# Fitting a minibinder to an MqsR family toxin

How does a small protein grip a surface where oily side chains lie among acidic ones? Nonpolar groups favor burial, while charges need water or a suitable partner. That is the problem at this site on a type II toxin-antitoxin system MqsR family toxin from Clostridia.

Target sequence: MAQIEEIKKFLNDAKELMKAGTFDFVPRKKNMDSIKEAGLTIKHVKEIIMDLTYKNYYRGPSVDVGSNRQGSIWEFGYDIEGTDFYIKLKIEQRGEKECLVCLSFHIAEYPLIYPYK

Starting 94-residue minibinder: LPASERFAQTRAYRRFVRIFRRIVFQFFGIDLTEAQGRVLLPAFMSLERAYAIYEEAGGDDDGDDDDVLTPAERRFLIAMNFILNQYKAAVEAA

Backbone model:
């Protein structure tokens, strides 16, 4: 479980990358279906990520078990009118630059626990 | 007056109503007047909930530029898109 200052550092770094235009929303079916079913666009997803605070923290940092082993996974939740959305973020190295990657954005499949809310 | 009813009389709430009217037009093609928007908005989001969104965003309002959304307005827009989309989906499934 990360400390509040570690969560704040990650979120600050993530938001700066997104402001710099280095953001990738992984276009897999579950992510795309989720935003469509919620009436949201990728612009709205960016706004939601910019609105995250340490109070939205669920879990991490965790090892990325995918083929790309760079960067740590950070998990958050965000409530939209009583529906909790699960958000999985990672900062990864892309050449000489870092990129914020949204690996998951969908309605939470299990209740999320927010240690600092 | 309760705080939420005082909020309903503010410029900040009038801007929420304007956003709601735009979303209704986007989803349904209906061009509501301001008066119609004020009547209909509470059917989708209570006045108390709208006020809570405003307060949670810091409650500072000063949206002098009509083309730039405040933090409260961005949260309201996201919430209202979600609500009206769910309503549209439910109606189409019936």
């Amino acid at each position: 479980m990360a400390q509040i200052e570690e969560i704040k550092k990650f979120l600050n770094d993530a938001k700066e990358l997104m402001k710099a235009g280095t953001f990738d929303f992984v276009p897999r079916k579950k992510n795309m279906d989720s935003i469509k079913e919620a009436g949201l666009t990728i612009k709205h997803v960016k706004e939601i990520i910019m609105d995250l605070t340490y109070k939205n923290y669920y879990r991490g940092p965790s090892v990325d078990v995918g083929s790309n082993r760079q960067g740590s996974i950070w998990e958050f939740g965000y409530d939209i009118e009583g529906t909790d959305f699960y958000i999985k973020l990672k900062i990864e190295q892309r050449g000489e630059k870092e990129c914020l990657v949204c690996l998951s954005f969908h309605i939470a499949e299990y209740p999320l626990i927010y240690p600092y809310k | 007056l309760p705080a939420s009813e005082r909020f309903a009389q503010t410029r900040a709430y009038r801007r929420f109503v304007r956003i709601f009217r735009r979303i209704v037009f986007q989803f349904f093609g209906i061009d509501l007047t301001e008066a119609q928007g004020r009547v209909l908005l509470p059917a989708f989001m209570s006045l108390e909930r709208a006020y809570a969104i405003y307060e949670e965003a810091g409650g500072d309002d000063d949206g002098d530029d009509d083309d730039v959304l405040t933090p409260a307005e961005r949260r309201f827009l996201i919430a209202m898109n979600f609500i009206l989309n769910q309503y549209k989906a439910a109606v189409e499934a019936a």

The binder meets the target mainly through helix 5. Each round makes swaps in the binder, starting from the running best and comparing against it. All structures and changes in binding here come from computation rather than measurement.

1. With I78L, F82K and N85H, computed binding goes down sharply. In the starting helix 5, Ile78 rests against target Ile48 and Ile80, Phe82 against a patch including target Ala38, Ile80 and Phe85, and Asn85 hydrogen-bonds to the target's Glu37 backbone. The variant cannot be placed reliably. Burying a charged lysine is a plausible cost, but no swap is tested alone.

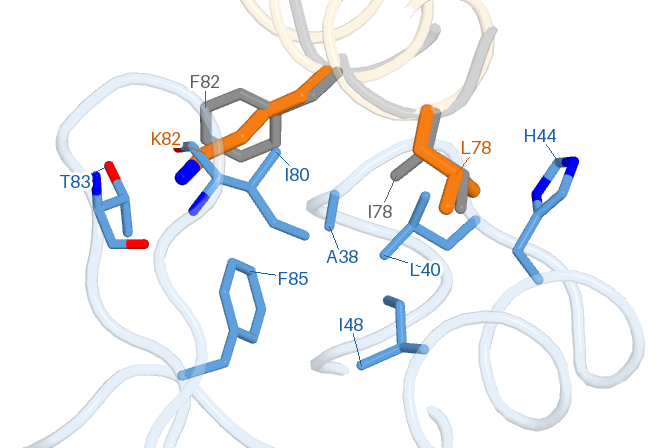
I78L and F82K laid onto the earlier pose near target Ile48, Ile80 and Phe85, with old side chains gray, new ones orange and target residues blue. Here and below, any dashes link polar atoms that lie close in one sampled model; the text counts only contacts that most of the models share.

2. The A43R and A89K variant is predicted to bind better and becomes the running best. Neither alanine had a steady target contact, and Arg43 in helix 3 finds none. Lys89 in helix 5, however, forms a salt bridge with target Glu37 and a hydrogen bond to its backbone, making it the likelier contributor.

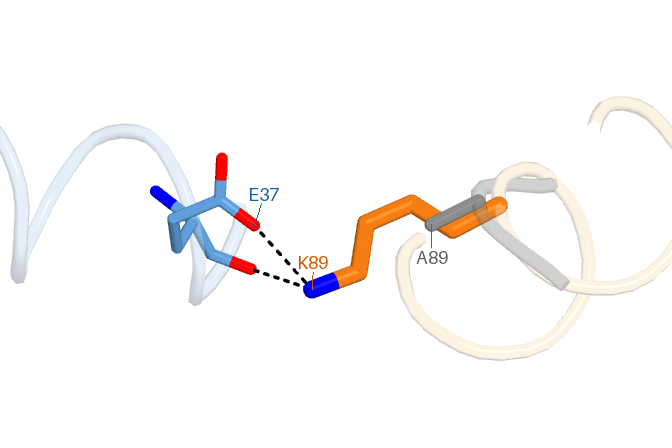
A89K beside target Glu37.

3. R49E underperforms in silico. Arg49, on binder helix 4, forms a salt bridge with target Glu81, whereas glutamate puts a negative charge beside that acid. Trading attraction for repulsion probably explains the loss.

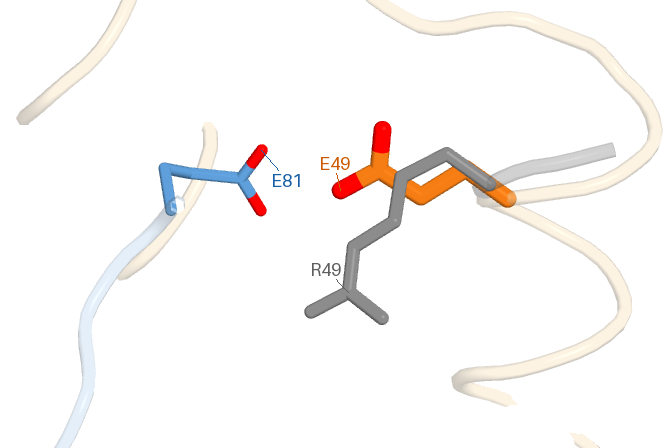
R49E beside target Glu81.

4. M45N and A79V together lower computed binding. The binder's loop residue Met45 only grazes target Glu81, and asparagine makes no lasting contact. On helix 5, Val79 leans on that same glutamate as alanine did. These small differences leave the decline unexplained.

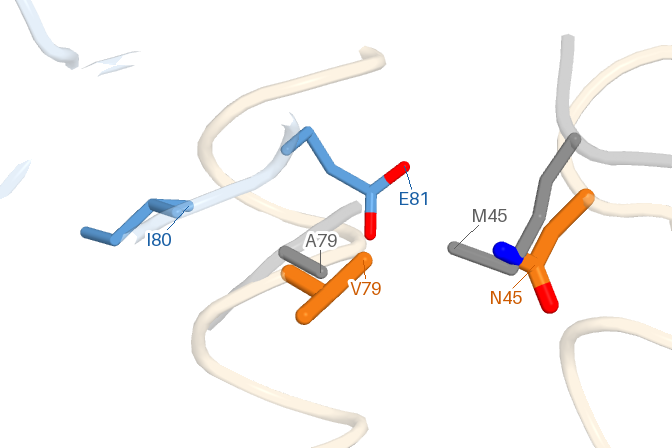
A79V and M45N near target Ile80 and Glu81.

5. N81L outperforms the running best in silico and is kept. Asn81 on helix 5 only brushed target Ala38, Gly39 and His44, while leucine settles against target Leu40 and His44. The gain probably comes from this fuller contact.

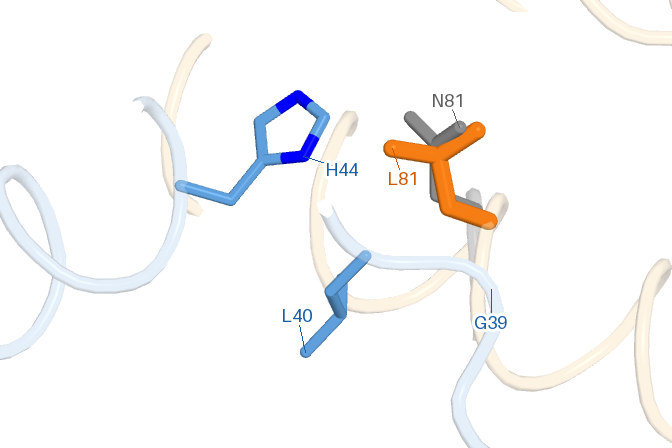
N81L with target Gly39, Leu40 and His44.

6. After L77D and Q86K, computed binding goes up, and both helix 5 swaps carry forward. Leu77 had scarcely reached target His44, and Asp77 now sits near the similarly charged target Glu47. Binder position 86 trades a glancing contact with target Glu37 for one with target Thr83. The contacts do not explain the improvement.

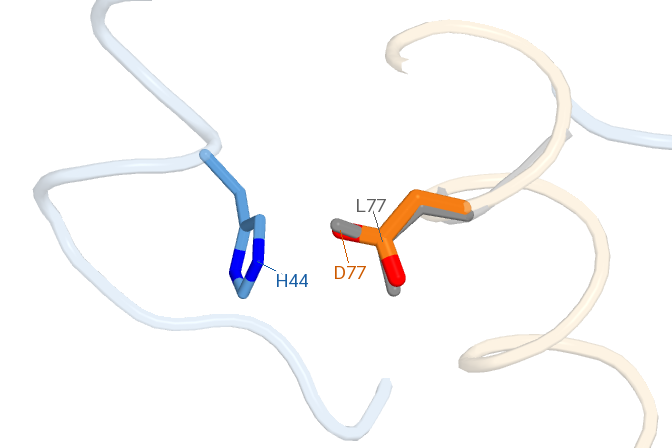
L77D beside target His44.

7. Combining R49K with F82I gives a design predicted to bind far worse. Lys49 preserves the salt bridge to target Glu81. Ile82 lies against that glutamate too, but loses phenylalanine's contacts with target Ala38, Ile80, Thr83 and Phe85. A smaller, branched side chain seems unable to cover the patch that the ring spans.

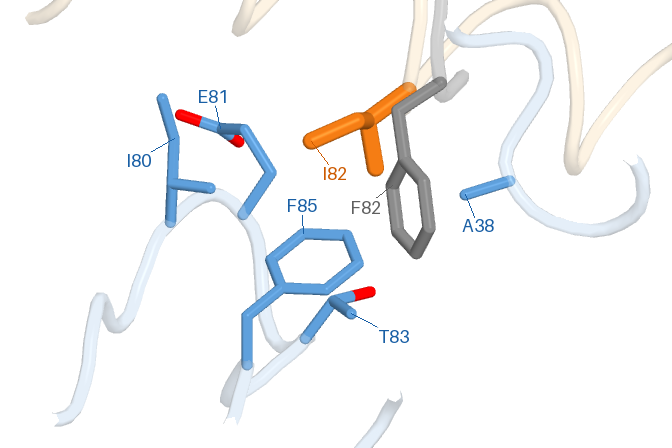
F82I among target Ala38, Ile80, Glu81, Thr83 and Phe85.

8. L81Y and N85H send computed binding down. Tyr81 keeps leucine's contact with target His44 but loses target Leu40. His85 retains asparagine's contacts and adds a hydrogen bond to the target's Lys36 backbone, while binder Asp77 gains one to His44. Extra hydrogen bonds may not make up for a poorer fit of these rings.

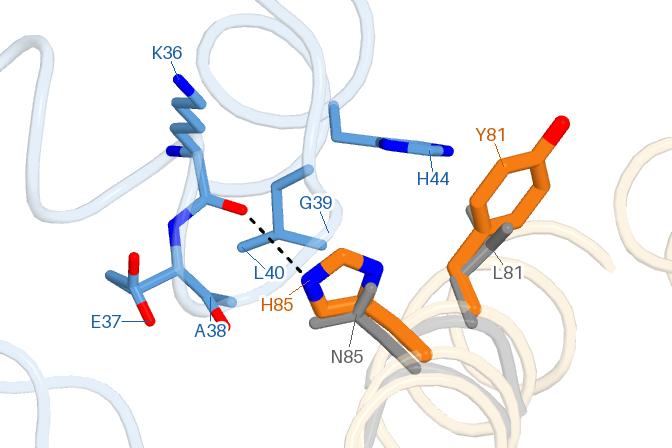
N85H and L81Y near target Lys36, Glu37, Leu40 and His44.

9. A round of M45Y, R49K and K89R underperforms in silico. Tyr45 gains a hydrogen bond to target Glu81, and Lys49 maintains the salt bridge there. Arg89 still touches target Glu37 but lacks lysine's salt bridge and backbone hydrogen bond. That loss could contribute, although the swaps' effects cannot be separated.

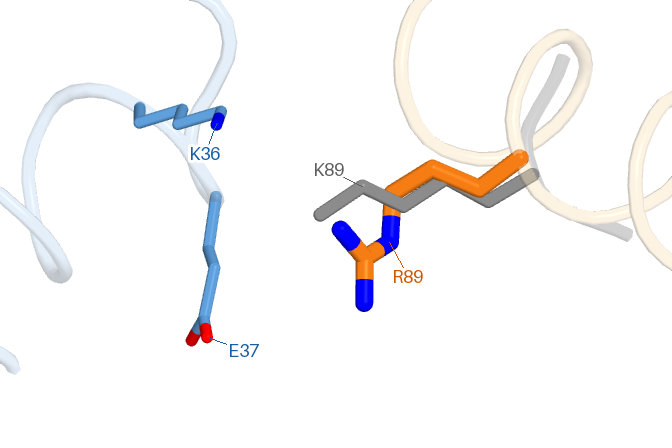
K89R near target Lys36 and Glu37.

10. With D77E, L81Q and N85M, the design is predicted to bind better and becomes the running best. The longer Glu77 hydrogen-bonds to target His44, though it remains near target Glu47. Gln81 gives up target Leu40, stays against His44 and bonds to the target's Gly39 backbone. Met85 covers target Ala38 and Gly39 without asparagine's backbone bond. The new polar contacts may outweigh those lost.

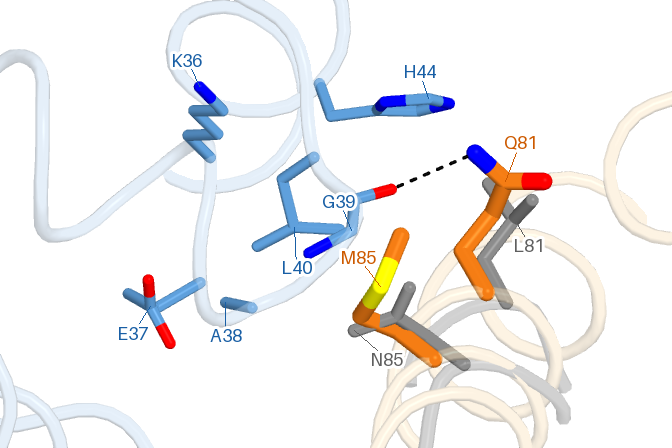
N85M and L81Q with target Ala38, Gly39, Leu40 and His44.

11. M85R plus K89F makes computed binding go down. Arg85 covers the same target residues as methionine and adds a bond to the target's Lys36 backbone. Phe89 has no steady partner, and its ring cannot replace lysine's hydrogen bond to target Glu37, which is a plausible source of the loss.

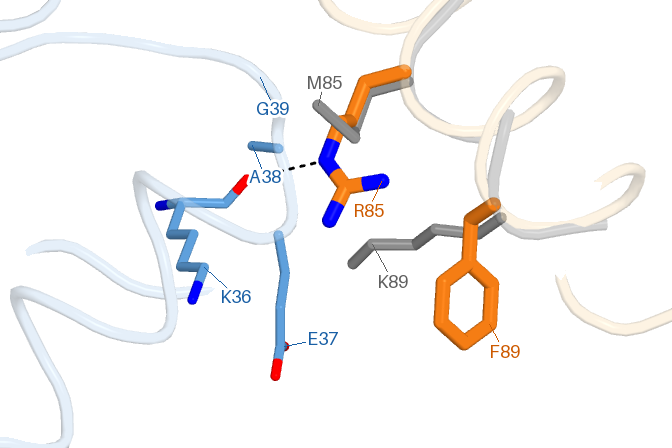
M85R and K89F near target Lys36, Glu37, Ala38 and Gly39.

12. E48Q, K89R and V91A leave computed binding about the same, so none is kept. Binder positions 48 and 91 have no persistent target contact before or after. Arg89 stays against target Glu37 without the backbone hydrogen bond, suggesting that this bond is dispensable here when a long, positive side chain remains.

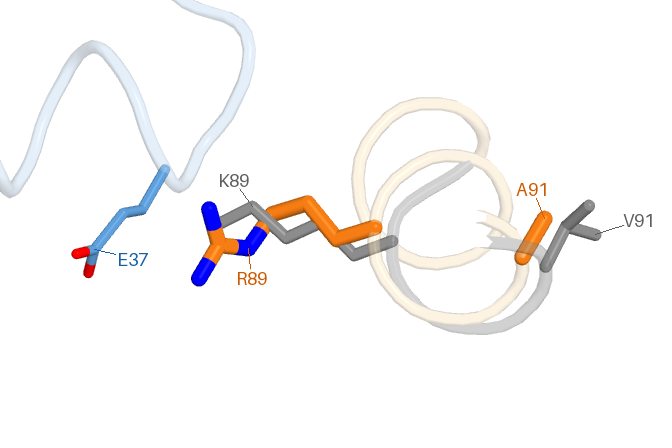
K89R and V91A with target Glu37.

13. The I78L and M85Q variant underperforms by a wide margin in silico. Leu78 retains isoleucine's contacts with target His44, Ile48 and Ile80 and adds target Tyr78. Gln85 still covers target Ala38 and Gly39, while binder Lys89 loses its backbone bond to target Glu37. The contacts hardly explain so large a drop, though leucine's different branching or glutamine's polarity may matter.

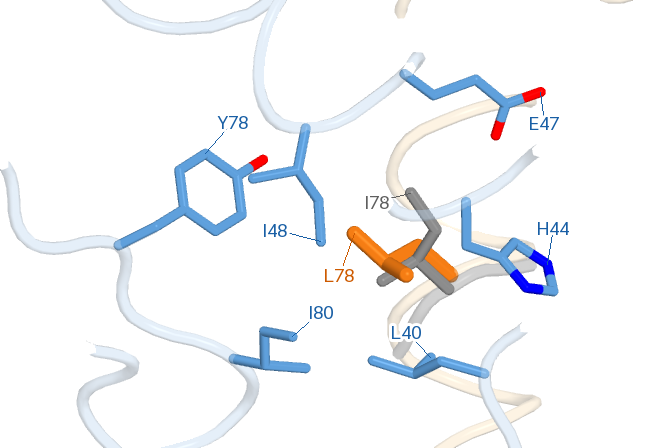
I78L among target His44, Ile48, Tyr78 and Ile80.

14. Given R75W and Q81R, the binder is predicted to bind worse. Arg75 on helix 5 had a salt bridge with target Asp51, whereas tryptophan only skims that residue and target Tyr78. Since Arg81 preserves glutamine's contacts with target Gly39 and His44, the missing charge pair is the likelier cause.

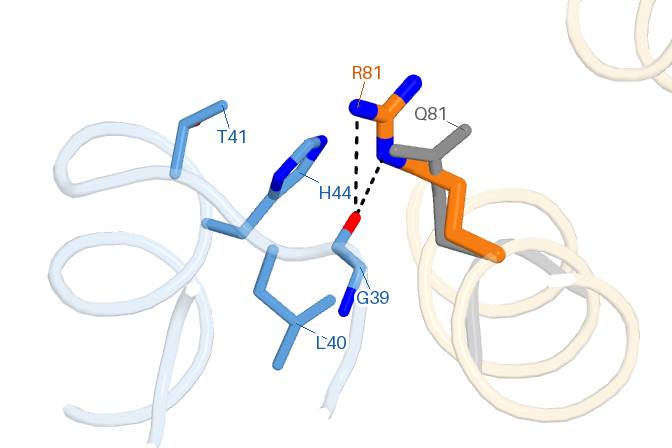
Q81R near target Gly39, Leu40, Thr41 and His44.

15. I78Q alone sends computed binding down steeply. Isoleucine was nestled against target His44, Ile48 and Ile80, and with glutamine no dependable bound arrangement emerges. A polar amide probably pays too much for leaving water to sit on this largely oily surface.

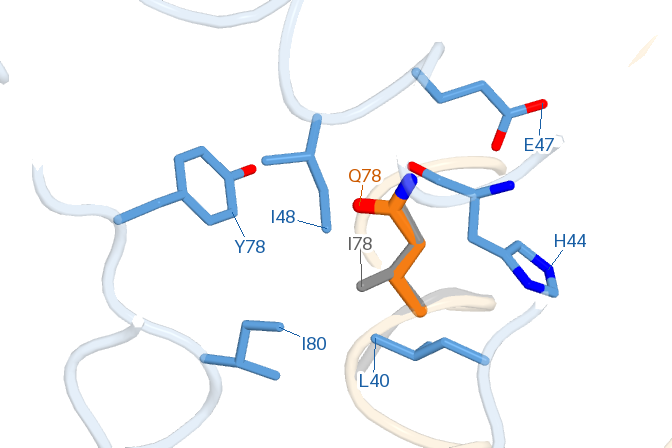
I78Q laid onto the earlier pose near target His44, Ile48 and Ile80.

16. R49K, E77D and Q81N roughly tie with the running best in silico and are not carried forward. Lys49 still pairs with target Glu81, and Asp77 still bonds to target His44. The shorter Asn81 loses the bond to target Gly39 and makes only faint contacts. Lysine's apparent acceptability here points toward F82I as the main problem in round 7.

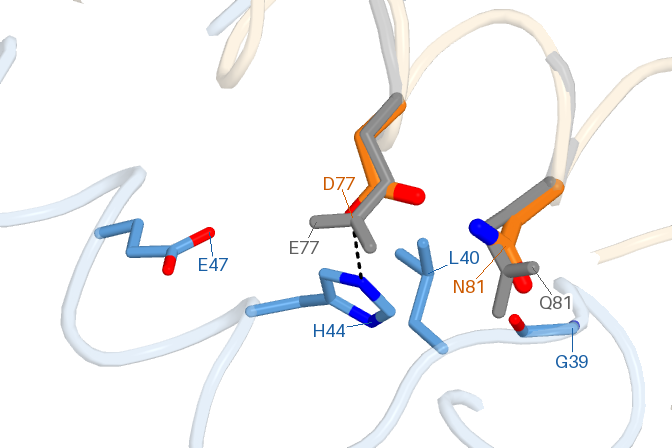
Q81N and E77D near target Gly39, His44 and Glu47.

17. With I78T and A79L, the design is predicted to bind far worse. It has no reliable placement, so new contacts cannot be read. Threonine is smaller and more polar than the isoleucine facing target Ile48 and Ile80, a likely handicap. Enlarging Ala79 beside target Glu81 may also play a part.

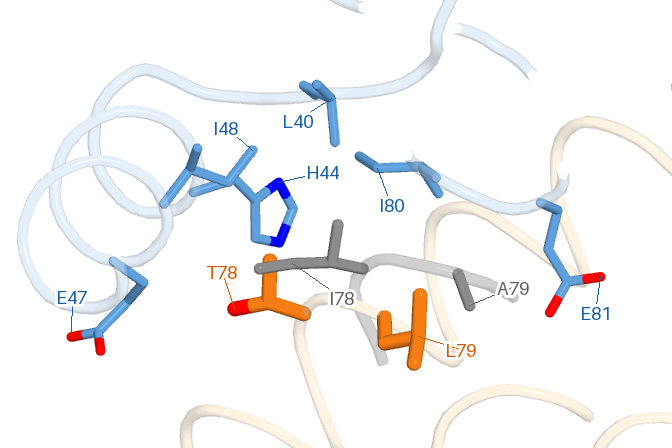
I78T and A79L laid onto the earlier pose near target Ile48, Ile80 and Glu81.

18. After F25Y and A79R, computed binding holds about level, and the running best stays. Position 25 in binder helix 2 makes no steady target contact with either ring. Where Ala79 simply touched target Glu81, arginine adds a salt bridge, plus hydrogen bonds to target Tyr78 and the target's Asp79 backbone. The cost of desolvating and ordering arginine may cancel these gains.

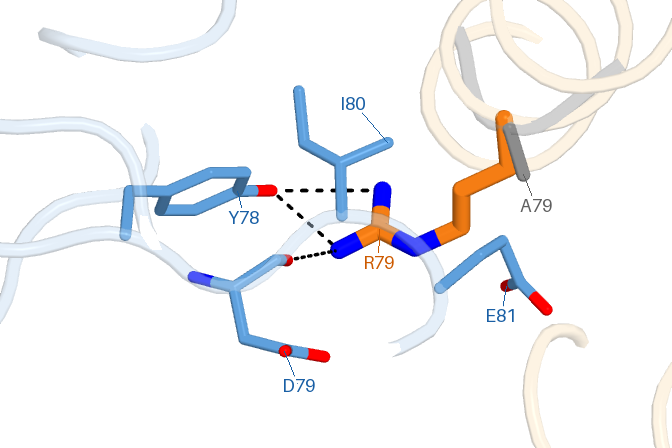
A79R with target Tyr78, Asp79, Ile80 and Glu81.

The best design overall comes from round 10 and carries A43R, L77E, N81Q, N85M, Q86K and A89K. It is predicted to bind far better than the start, with a confidently modelled interface.

Final sequence: LPASERFAQTRAYRRFVRIFRRIVFQFFGIDLTEAQGRVLLPRFMSLERAYAIYEEAGGDDDGDDDDVLTPAERRFEIAMQFILMKYKKAVEAA

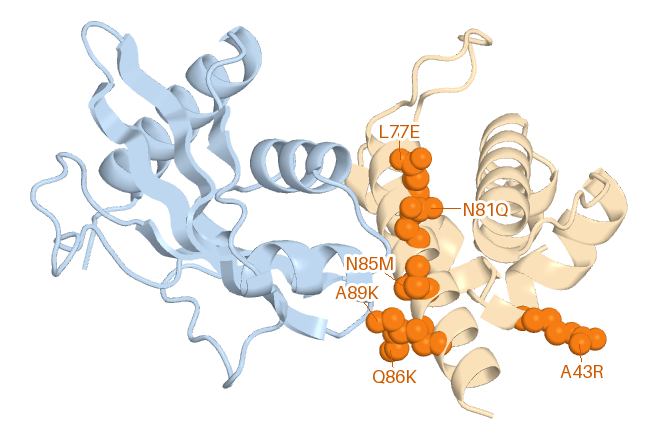
The final complex, with the target pale blue, the binder pale orange and side chains that differ from the start as orange spheres.

For this target, the predictions favor a nonpolar center on binder helix 5: Ile78 against target His44, Ile48 and Ile80, and aromatic Phe82 across target Ala38, Ile80, Thr83 and Phe85. Every variant that changes either is predicted to bind far worse, although only I78Q is tested alone.

Around that center, they favor positive side chains facing the target's acids: binder Arg49 at target Glu81, Arg75 at target Asp51 and Lys89 at target Glu37. Along target Ala38, Gly39 and His44, the preferred binder combination is hydrogen-bonding Glu77 and Gln81 with nonpolar Met85. The predictions argue against polar replacements in the center, an acid at binder position 49 and, less certainly, aromatic rings at binder positions 75, 81 and 89. An added hydrogen bond or salt bridge does not guarantee better computed binding.